User: Which surface of the DUF2622 domain-containing protein from Enterobacterales does this nanobody cover?

Target: MARSTFTVRVQLHEADWAQYEKLHAKMEESGYARQVTAESGTTYFLPDGEFSIRSSRQEGEIADEVITIANGVKDNACAVVTKSAGRAIRGLRKA

Starting nanobody: QVQLVESGGGSVQAGGSLRLSCAASGQLSSSYSLGWFRQAPGKEREGVAALSRYYGRTYYADSVKGRFTVSLDNAKNTVYLQMNSLKPEDTALYYCAAGFFSSSGGWDPSDVDYWGQGTQVTVSA

Backbone model:
Amino acid sequence: MARSTFTVRVQLHEADWAQYEKLHAKMEESGYARQVTAESGTTYFLPDGEFSIRSSRQEGEIADEVITIANGVKDNACAVVTKSAGRAIRGLRKA
Amino acid sequence: QVQLVESGGGSVQAGGSLRLSCAASGQLSSSYSLGWFRQAPGKEREGVAALSRYYGRTYYADSVKGRFTVSLDNAKNTVYLQMNSLKPEDTALYYCAAGFFSSSGGWDPSDVDYWGQGTQVTVSA
Repeated sequence: MARSTFTVRVQLHEADWAQYEKLHAKMEESGYARQVTAESGTTYFLPDGEFSIRSSRQEGEIADEVITIANGVKDNACAVVTKSAGRAIRGLRKA
Repeated sequence: QVQLVESGGGSVQAGGSLRLSCAASGQLSSSYSLGWFRQAPGKEREGVAALSRYYGRTYYADSVKGRFTVSLDNAKNTVYLQMNSLKPEDTALYYCAAGFFSSSGGWDPSDVDYWGQGTQVTVSA
């Protein structure tokens, strides 16, 4: 199975900064990156609640894992998993 | 796997200074807040100081504000506690910790995922 790049967006409803920090740590522990490296070699933070992963899994399998992690941080989370054909970034904070 | 290793503890007279260091090794996510707890004999472990590196937030216990400063060296994945104007009441076993702030902004033991083994600080009158 070929590996693809997925962009993952998680929203925690009515969450504060501390809950997003916990989300970021728990997602990173499961292999989801909070940073991306541009072609220039510079590494940037993705927006809060956004992640990148390379995987051979299907979008639905990734979404099931992601929503389980997110609900462990705060109930009633939502997520979108997109198989990326390419990405562009603007305005992100350098890591 | 994840290990937190404290150093810099020791004995000092009241009014003195010490600097504690804690090196985080292993695969600790950079999203963890890093900080310090302490436990005096017969007392519960209490939060001392902590830093959220992405959001730039800090915690200090009221008893240490103005005297202690927490800082981080991202390149070395090392958190420091600069302790100035030490008092006998600061005598305790100091633990490095990796965890999260509470929603109220507290630094509580129940929110800690990884503990160091502790380093002793003794302050003589």

Advisor: Mainly a helical face running from W17 to E29, along with D16, F45, D48 and R93. The binder's CDR1 sits by target A25, E28 and E29, CDR2 lies against W17 and F45, and CDR3 stretches along the helix. Numbering is sequential along each chain, without an antibody scheme. Every structure and binding outcome here comes from prediction rather than measurement.

User: Each trial alters the parent sequence, meaning the best design so far. Does F101M with S103R improve or worsen binding?

Advisor: It greatly worsens predicted binding, so the parent stays. Binder F101 rests against target W17, and S103 hydrogen-bonds to target D16. Arginine might seem a natural partner for that aspartate, but the variant has no reliable modelled placement, so its contacts cannot explain the loss.

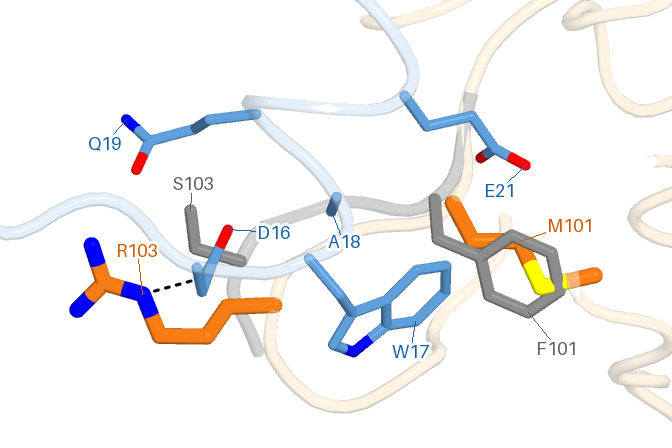
S103R and F101M near target D16 and W17, with old side chains gray, new ones orange and target residues blue. Dashes in these pictures mark polar contacts in a single prediction; some don't hold up in repeat predictions, and the text doesn't count them.

User: Is it correct that R53Q with F100Y outperforms the parent?

Advisor: No, it is predicted to underperform badly and is dropped. Binder R53 only grazes target E21, whereas F100 lies across E21, K22 and A25. An added hydroxyl may be hard to accommodate there, though the variant's position is uncertain and either substitution could be responsible.

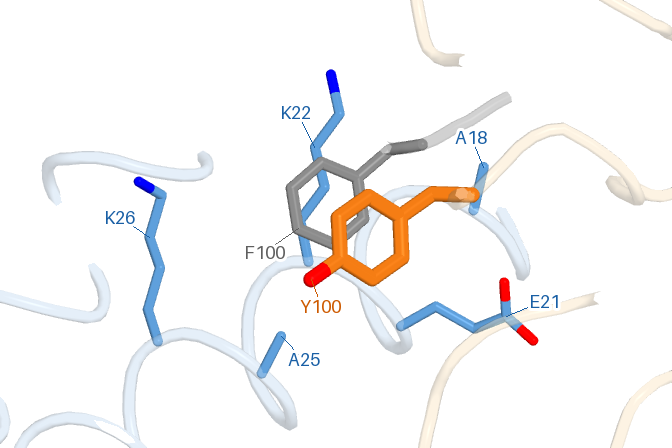
F100Y beside target E21, K22 and A25.

User: Do S29P and F101A make the binder stick better?

Advisor: No, computed binding is far worse, and neither is kept. Proline lacks the hydroxyl of binder S29, which hydrogen-bonds to target E28, and alanine removes the ring lying against target W17. Both losses could contribute to the lack of a convincing complex.

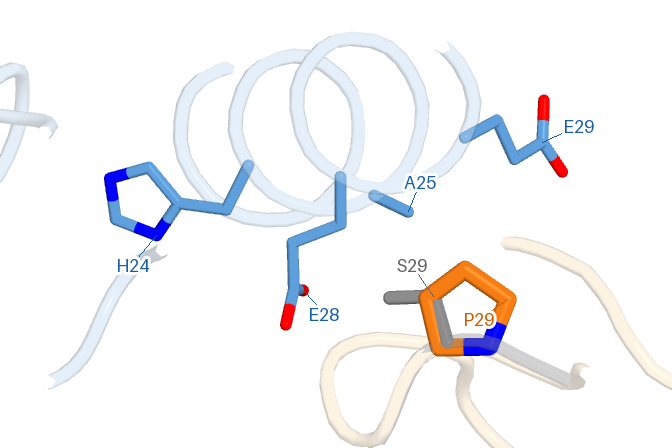
S29P near target A25 and E28.

User: Can you tell me whether Y32K with R57K helps or hurts?

Advisor: It hurts predicted binding severely, leaving the parent unchanged. Binder Y32 covers target A25 and hydrogen-bonds to E29, while R57 leans on target W17. Lysine reproduces neither the ring nor the flat guanidinium group, which may be why no clear binding mode emerges.

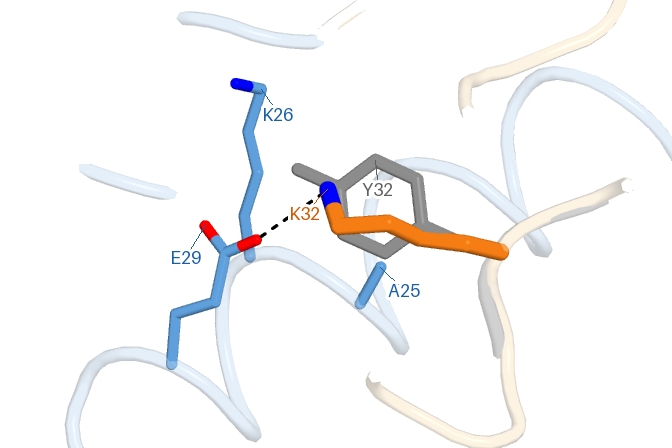
Y32K beside target A25, K26 and E29.

User: Does the variant with S31H and F101L outperform the parent?

Advisor: Yes, it is predicted to bind better and becomes the parent sequence. Binder H31 still meets target H24 and A25, though without serine's hydrogen bond to E28. L101 keeps the contact with target W17, so that contact needs no aromatic ring. Elsewhere, binder S33 loses its hydrogen bond to E21, and S52 and Y55 stop packing against W17 and D48, respectively. Histidine may fill its site better, but the contacts do not readily explain the gain.

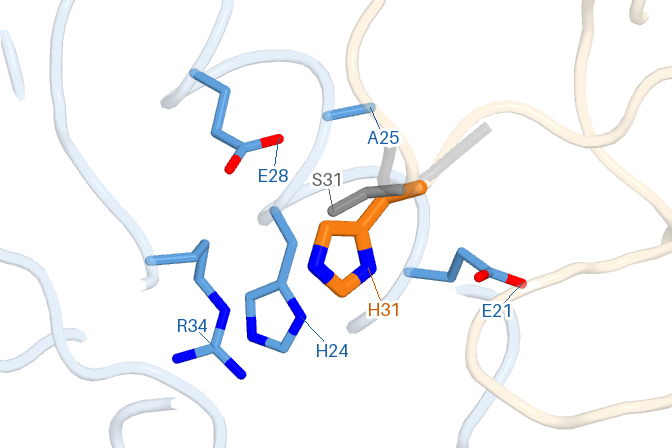
S31H near target H24, A25 and E28.

User: Does Y32F with F100I tighten binding?

Advisor: No, expected binding is much weaker, and the pair is discarded. Phenylalanine lacks the hydroxyl that binder Y32 can offer target E29. Isoleucine puts a branched side chain where the F100 ring now lies over target K22, A25 and K26. The variant cannot be placed reliably, so preserving hydrophobicity seems insufficient.

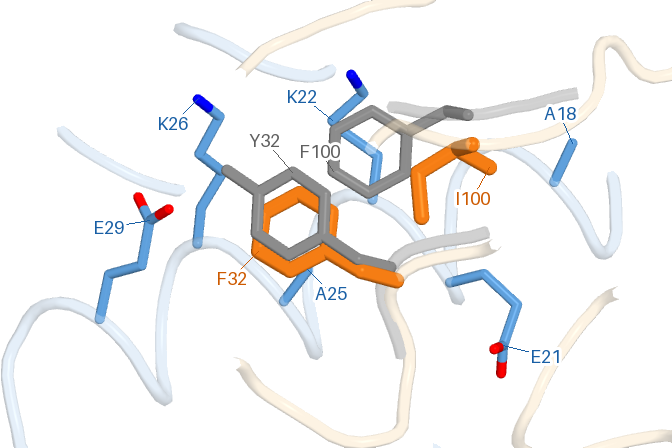
F100I and Y32F along target K22, A25, K26 and E29.

User: Is Y54W with F100L an improvement or a setback?

Advisor: A large predicted setback, so the parent stands. Binder Y54 nestles against target F45 and R93, with a backbone hydrogen bond to R93. Tryptophan may be too bulky there, or leucine may cover the helix less well than F100. There is no dependable structure to distinguish these ideas.

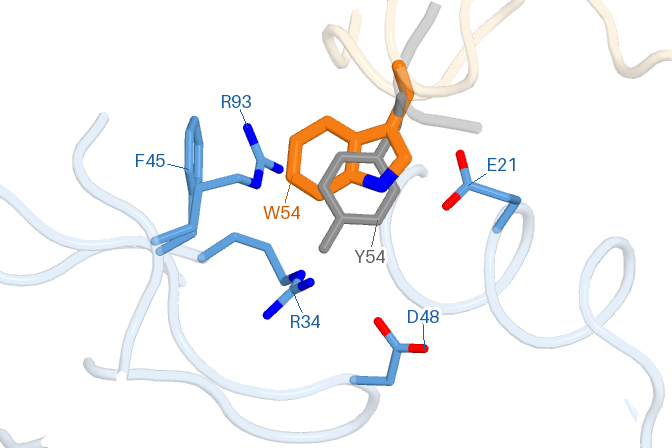
Y54W near target F45, D48 and R93.

User: Is it fair to say that H31L with F100M beats the parent?

Advisor: No, it falls far behind in the predictions and is set aside. Binder H31 and F100 both touch target A25. Replacing the two rings with aliphatic chains may spoil the fit around that small residue, although the new contacts are unresolved.

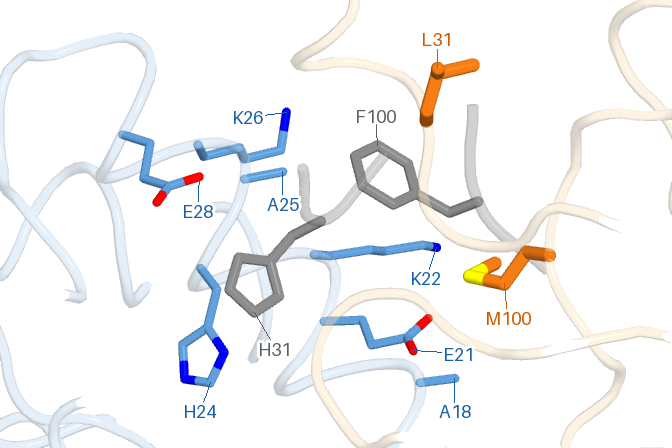
F100M and H31L around target K22, H24 and A25.

User: Do S33K and Y54Q give a better grip?

Advisor: No, modelled binding is far worse, and neither carries forward. Binder S33 just brushes target E21. Lysine offers an opposite charge but may not fit, while glutamine removes the aromatic ring facing target F45. No trustworthy complex is available to show a salt bridge.

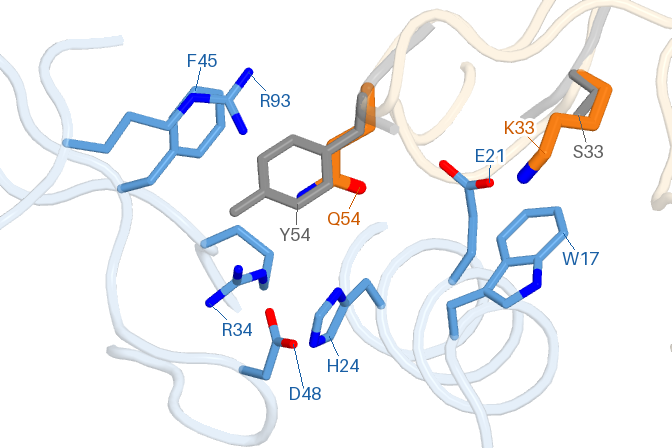
Y54Q and S33K, laid onto the earlier design's pose, near target E21, F45 and R93.

User: Does S33K improve or worsen binding when paired with R57V?

Advisor: The pair sharply worsens predicted binding and is rejected. Valine shortens the binder side chain facing target W17, and lysine again replaces the small serine near target E21. Neither S33K variant docks convincingly, which casts suspicion on lysine without isolating it.

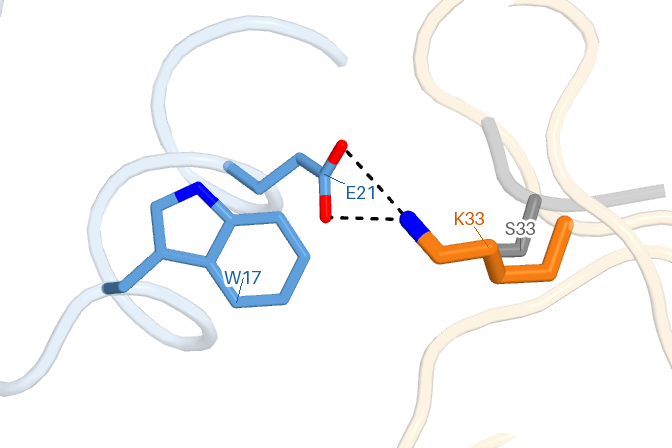
S33K beside target W17 and E21.

User: Would Y32P with S33R outperform the parent?

Advisor: No, its computed binding is much poorer, so the parent remains. Proline removes the binder tyrosine that meets target A25 and E29 and could distort CDR1. Arginine may crowd the space near target E21. With the binder's placement uncertain, both explanations are tentative.

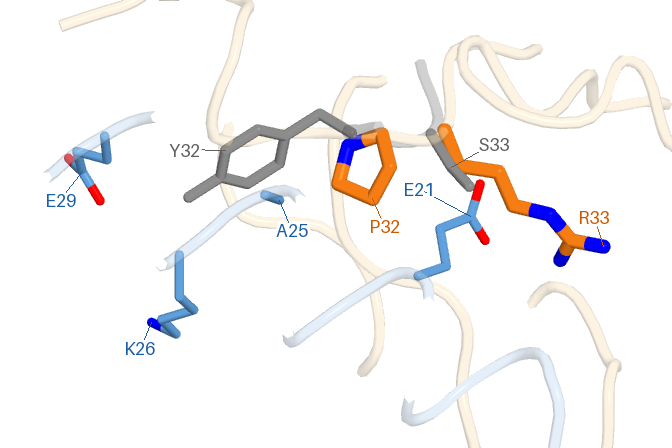
Y32P and S33R near target E21, A25 and E29.

User: Do S33A and Y114F make it stick better?

Advisor: No, predicted binding stays roughly where it is, and the parent is retained. Binder A33 makes no steady contact, giving up serine's faint touch on target E21. F114 loses tyrosine's hydrogen bond to target E29 and only skims it, while binder D113 comes close to that similarly charged glutamate. Both hydroxyls appear dispensable, at least when removed together.

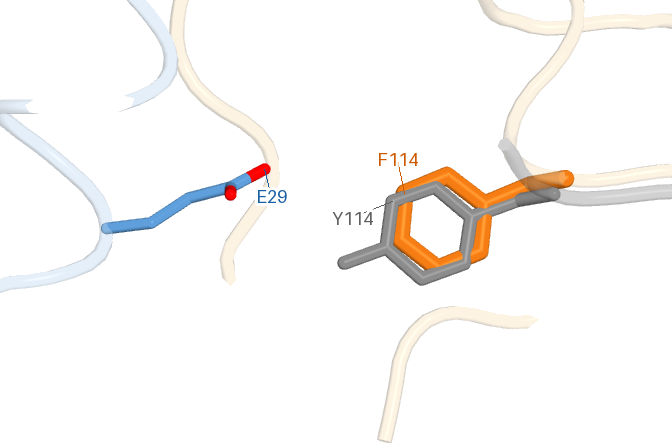
Y114F beside target E29.

User: Does R57L with S103V strengthen or weaken binding?

Advisor: It is predicted to weaken it greatly, and is not kept. Leucine looks chemically reasonable in place of binder R57 against target W17. Valine, however, replaces serine's hydrogen bond to target D16 with branched, nonpolar bulk. That may be the problem, but the complex is too uncertain to tell.

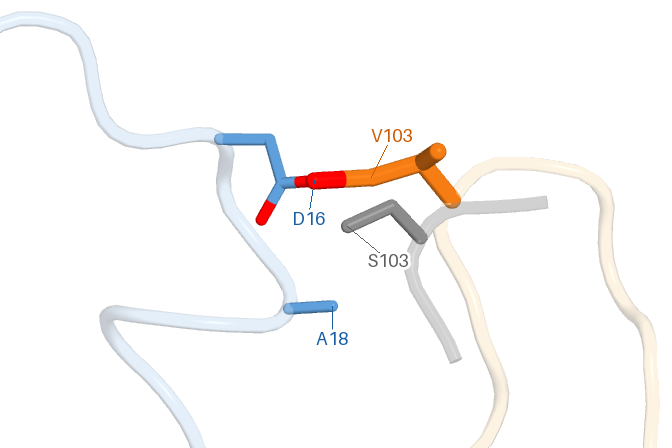
S103V near target D16 and A18.

User: Is it correct that Y55P with S103A outperforms the parent?

Advisor: Correct, predicted binding improves, and this becomes the parent sequence. Binder P55 stays against target W17 but gives up tyrosine's contact with E21 and hydrogen bond to D48. A103 trades a hydrogen bond to target D16 for packing against D16 and W17. Target E21 now hydrogen-bonds to binder H31 instead of S52, while binder Y54 and L101 lose their packing against R93 and W17, respectively. Compact side chains may let the loops settle better around the tryptophan, though neither substitution can be credited alone.

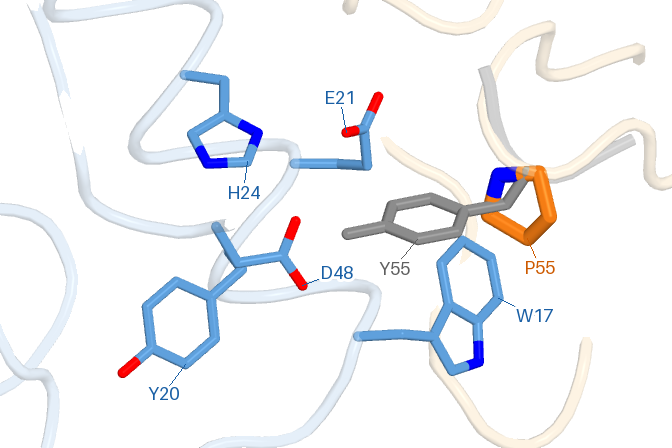
Y55P near target W17, E21 and D48.

User: Do H31I and F100K help the binder hold on?

Advisor: No, expected binding drops steeply, and the parent stays. Isoleucine cannot make histidine's hydrogen bond to target E21. Lysine replaces the ring over target K22 and A25 with a positive charge that K22 and K26 may repel. The variant has no credible bound arrangement to confirm either effect.

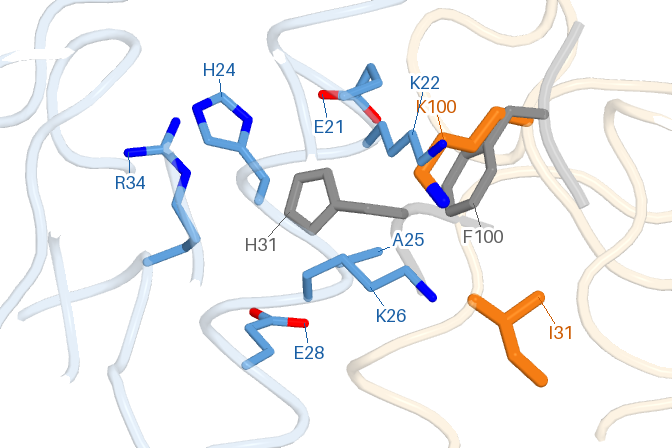
H31I and F100K, laid onto the earlier design's pose, near target E21, K22, A25 and K26.

User: Can you tell me whether S52A with R57V improves or worsens binding?

Advisor: It improves predicted binding, and both substitutions are kept. Binder S52 hardly reaches target W17, whereas A52 packs against it, and V57 maintains arginine's contact with that ring. A more nonpolar surround plausibly suits the tryptophan. R57V also appears in the unsuccessful pairing with S33K, so that loss likely reflects the lysine or the different parent.

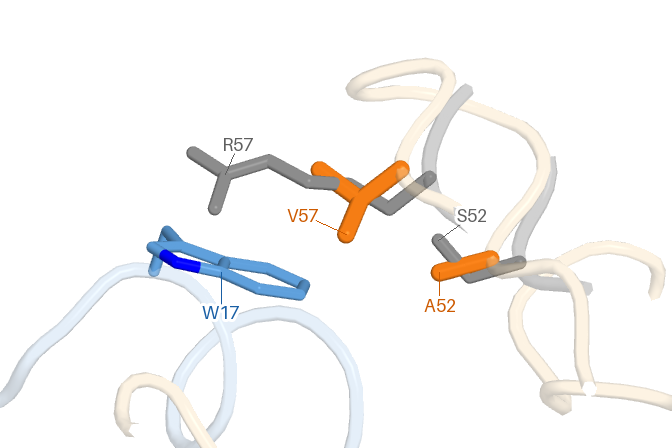
R57V and S52A around target W17.

User: Which design is best overall?

Advisor: The one carrying S31H, S52A, Y55P, R57V, F101L and S103A. It is predicted to bind far better than the starting nanobody, with a confidently modelled interface.

Final sequence: QVQLVESGGGSVQAGGSLRLSCAASGQLSSHYSLGWFRQAPGKEREGVAALARYPGVTYYADSVKGRFTVSLDNAKNTVYLQMNSLKPEDTALYYCAAGFLSASGGWDPSDVDYWGQGTQVTVSA

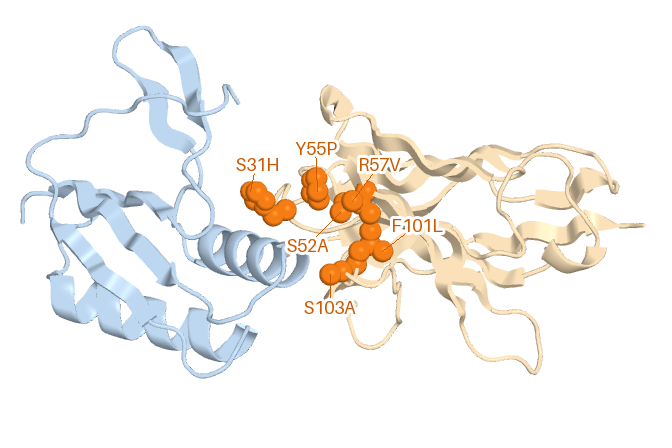
The whole final complex, with the target pale blue, the binder pale orange and side chains that differ from the start as orange spheres.

User: What does this target want from a binder?

Advisor: The predictions favor compact, nonpolar side chains around target W17, supplied by binder A52, P55, V57 and A103. Around target A25 they favor rings: binder H31, which also hydrogen-bonds to E21; Y32, which hydrogen-bonds to E29; and F100, which lies against K22 and K26. Binder Y54 covers target F45, S29 hydrogen-bonds to target E28, and D113 forms a salt bridge with target K26. The hydrogen bond from binder Y114 to E29 seems less important.

They argue against replacing binder F100 or Y32, since every variant doing so fares far worse, even with similar side chains. Long, positive residues at binder position 33, arginine or valine at 103, and replacements of Y54 also appear only in poor variants. Because the substitutions come in pairs, these preferences are inferences, but together they favor close shape fit over extra charges or hydrogen bonds.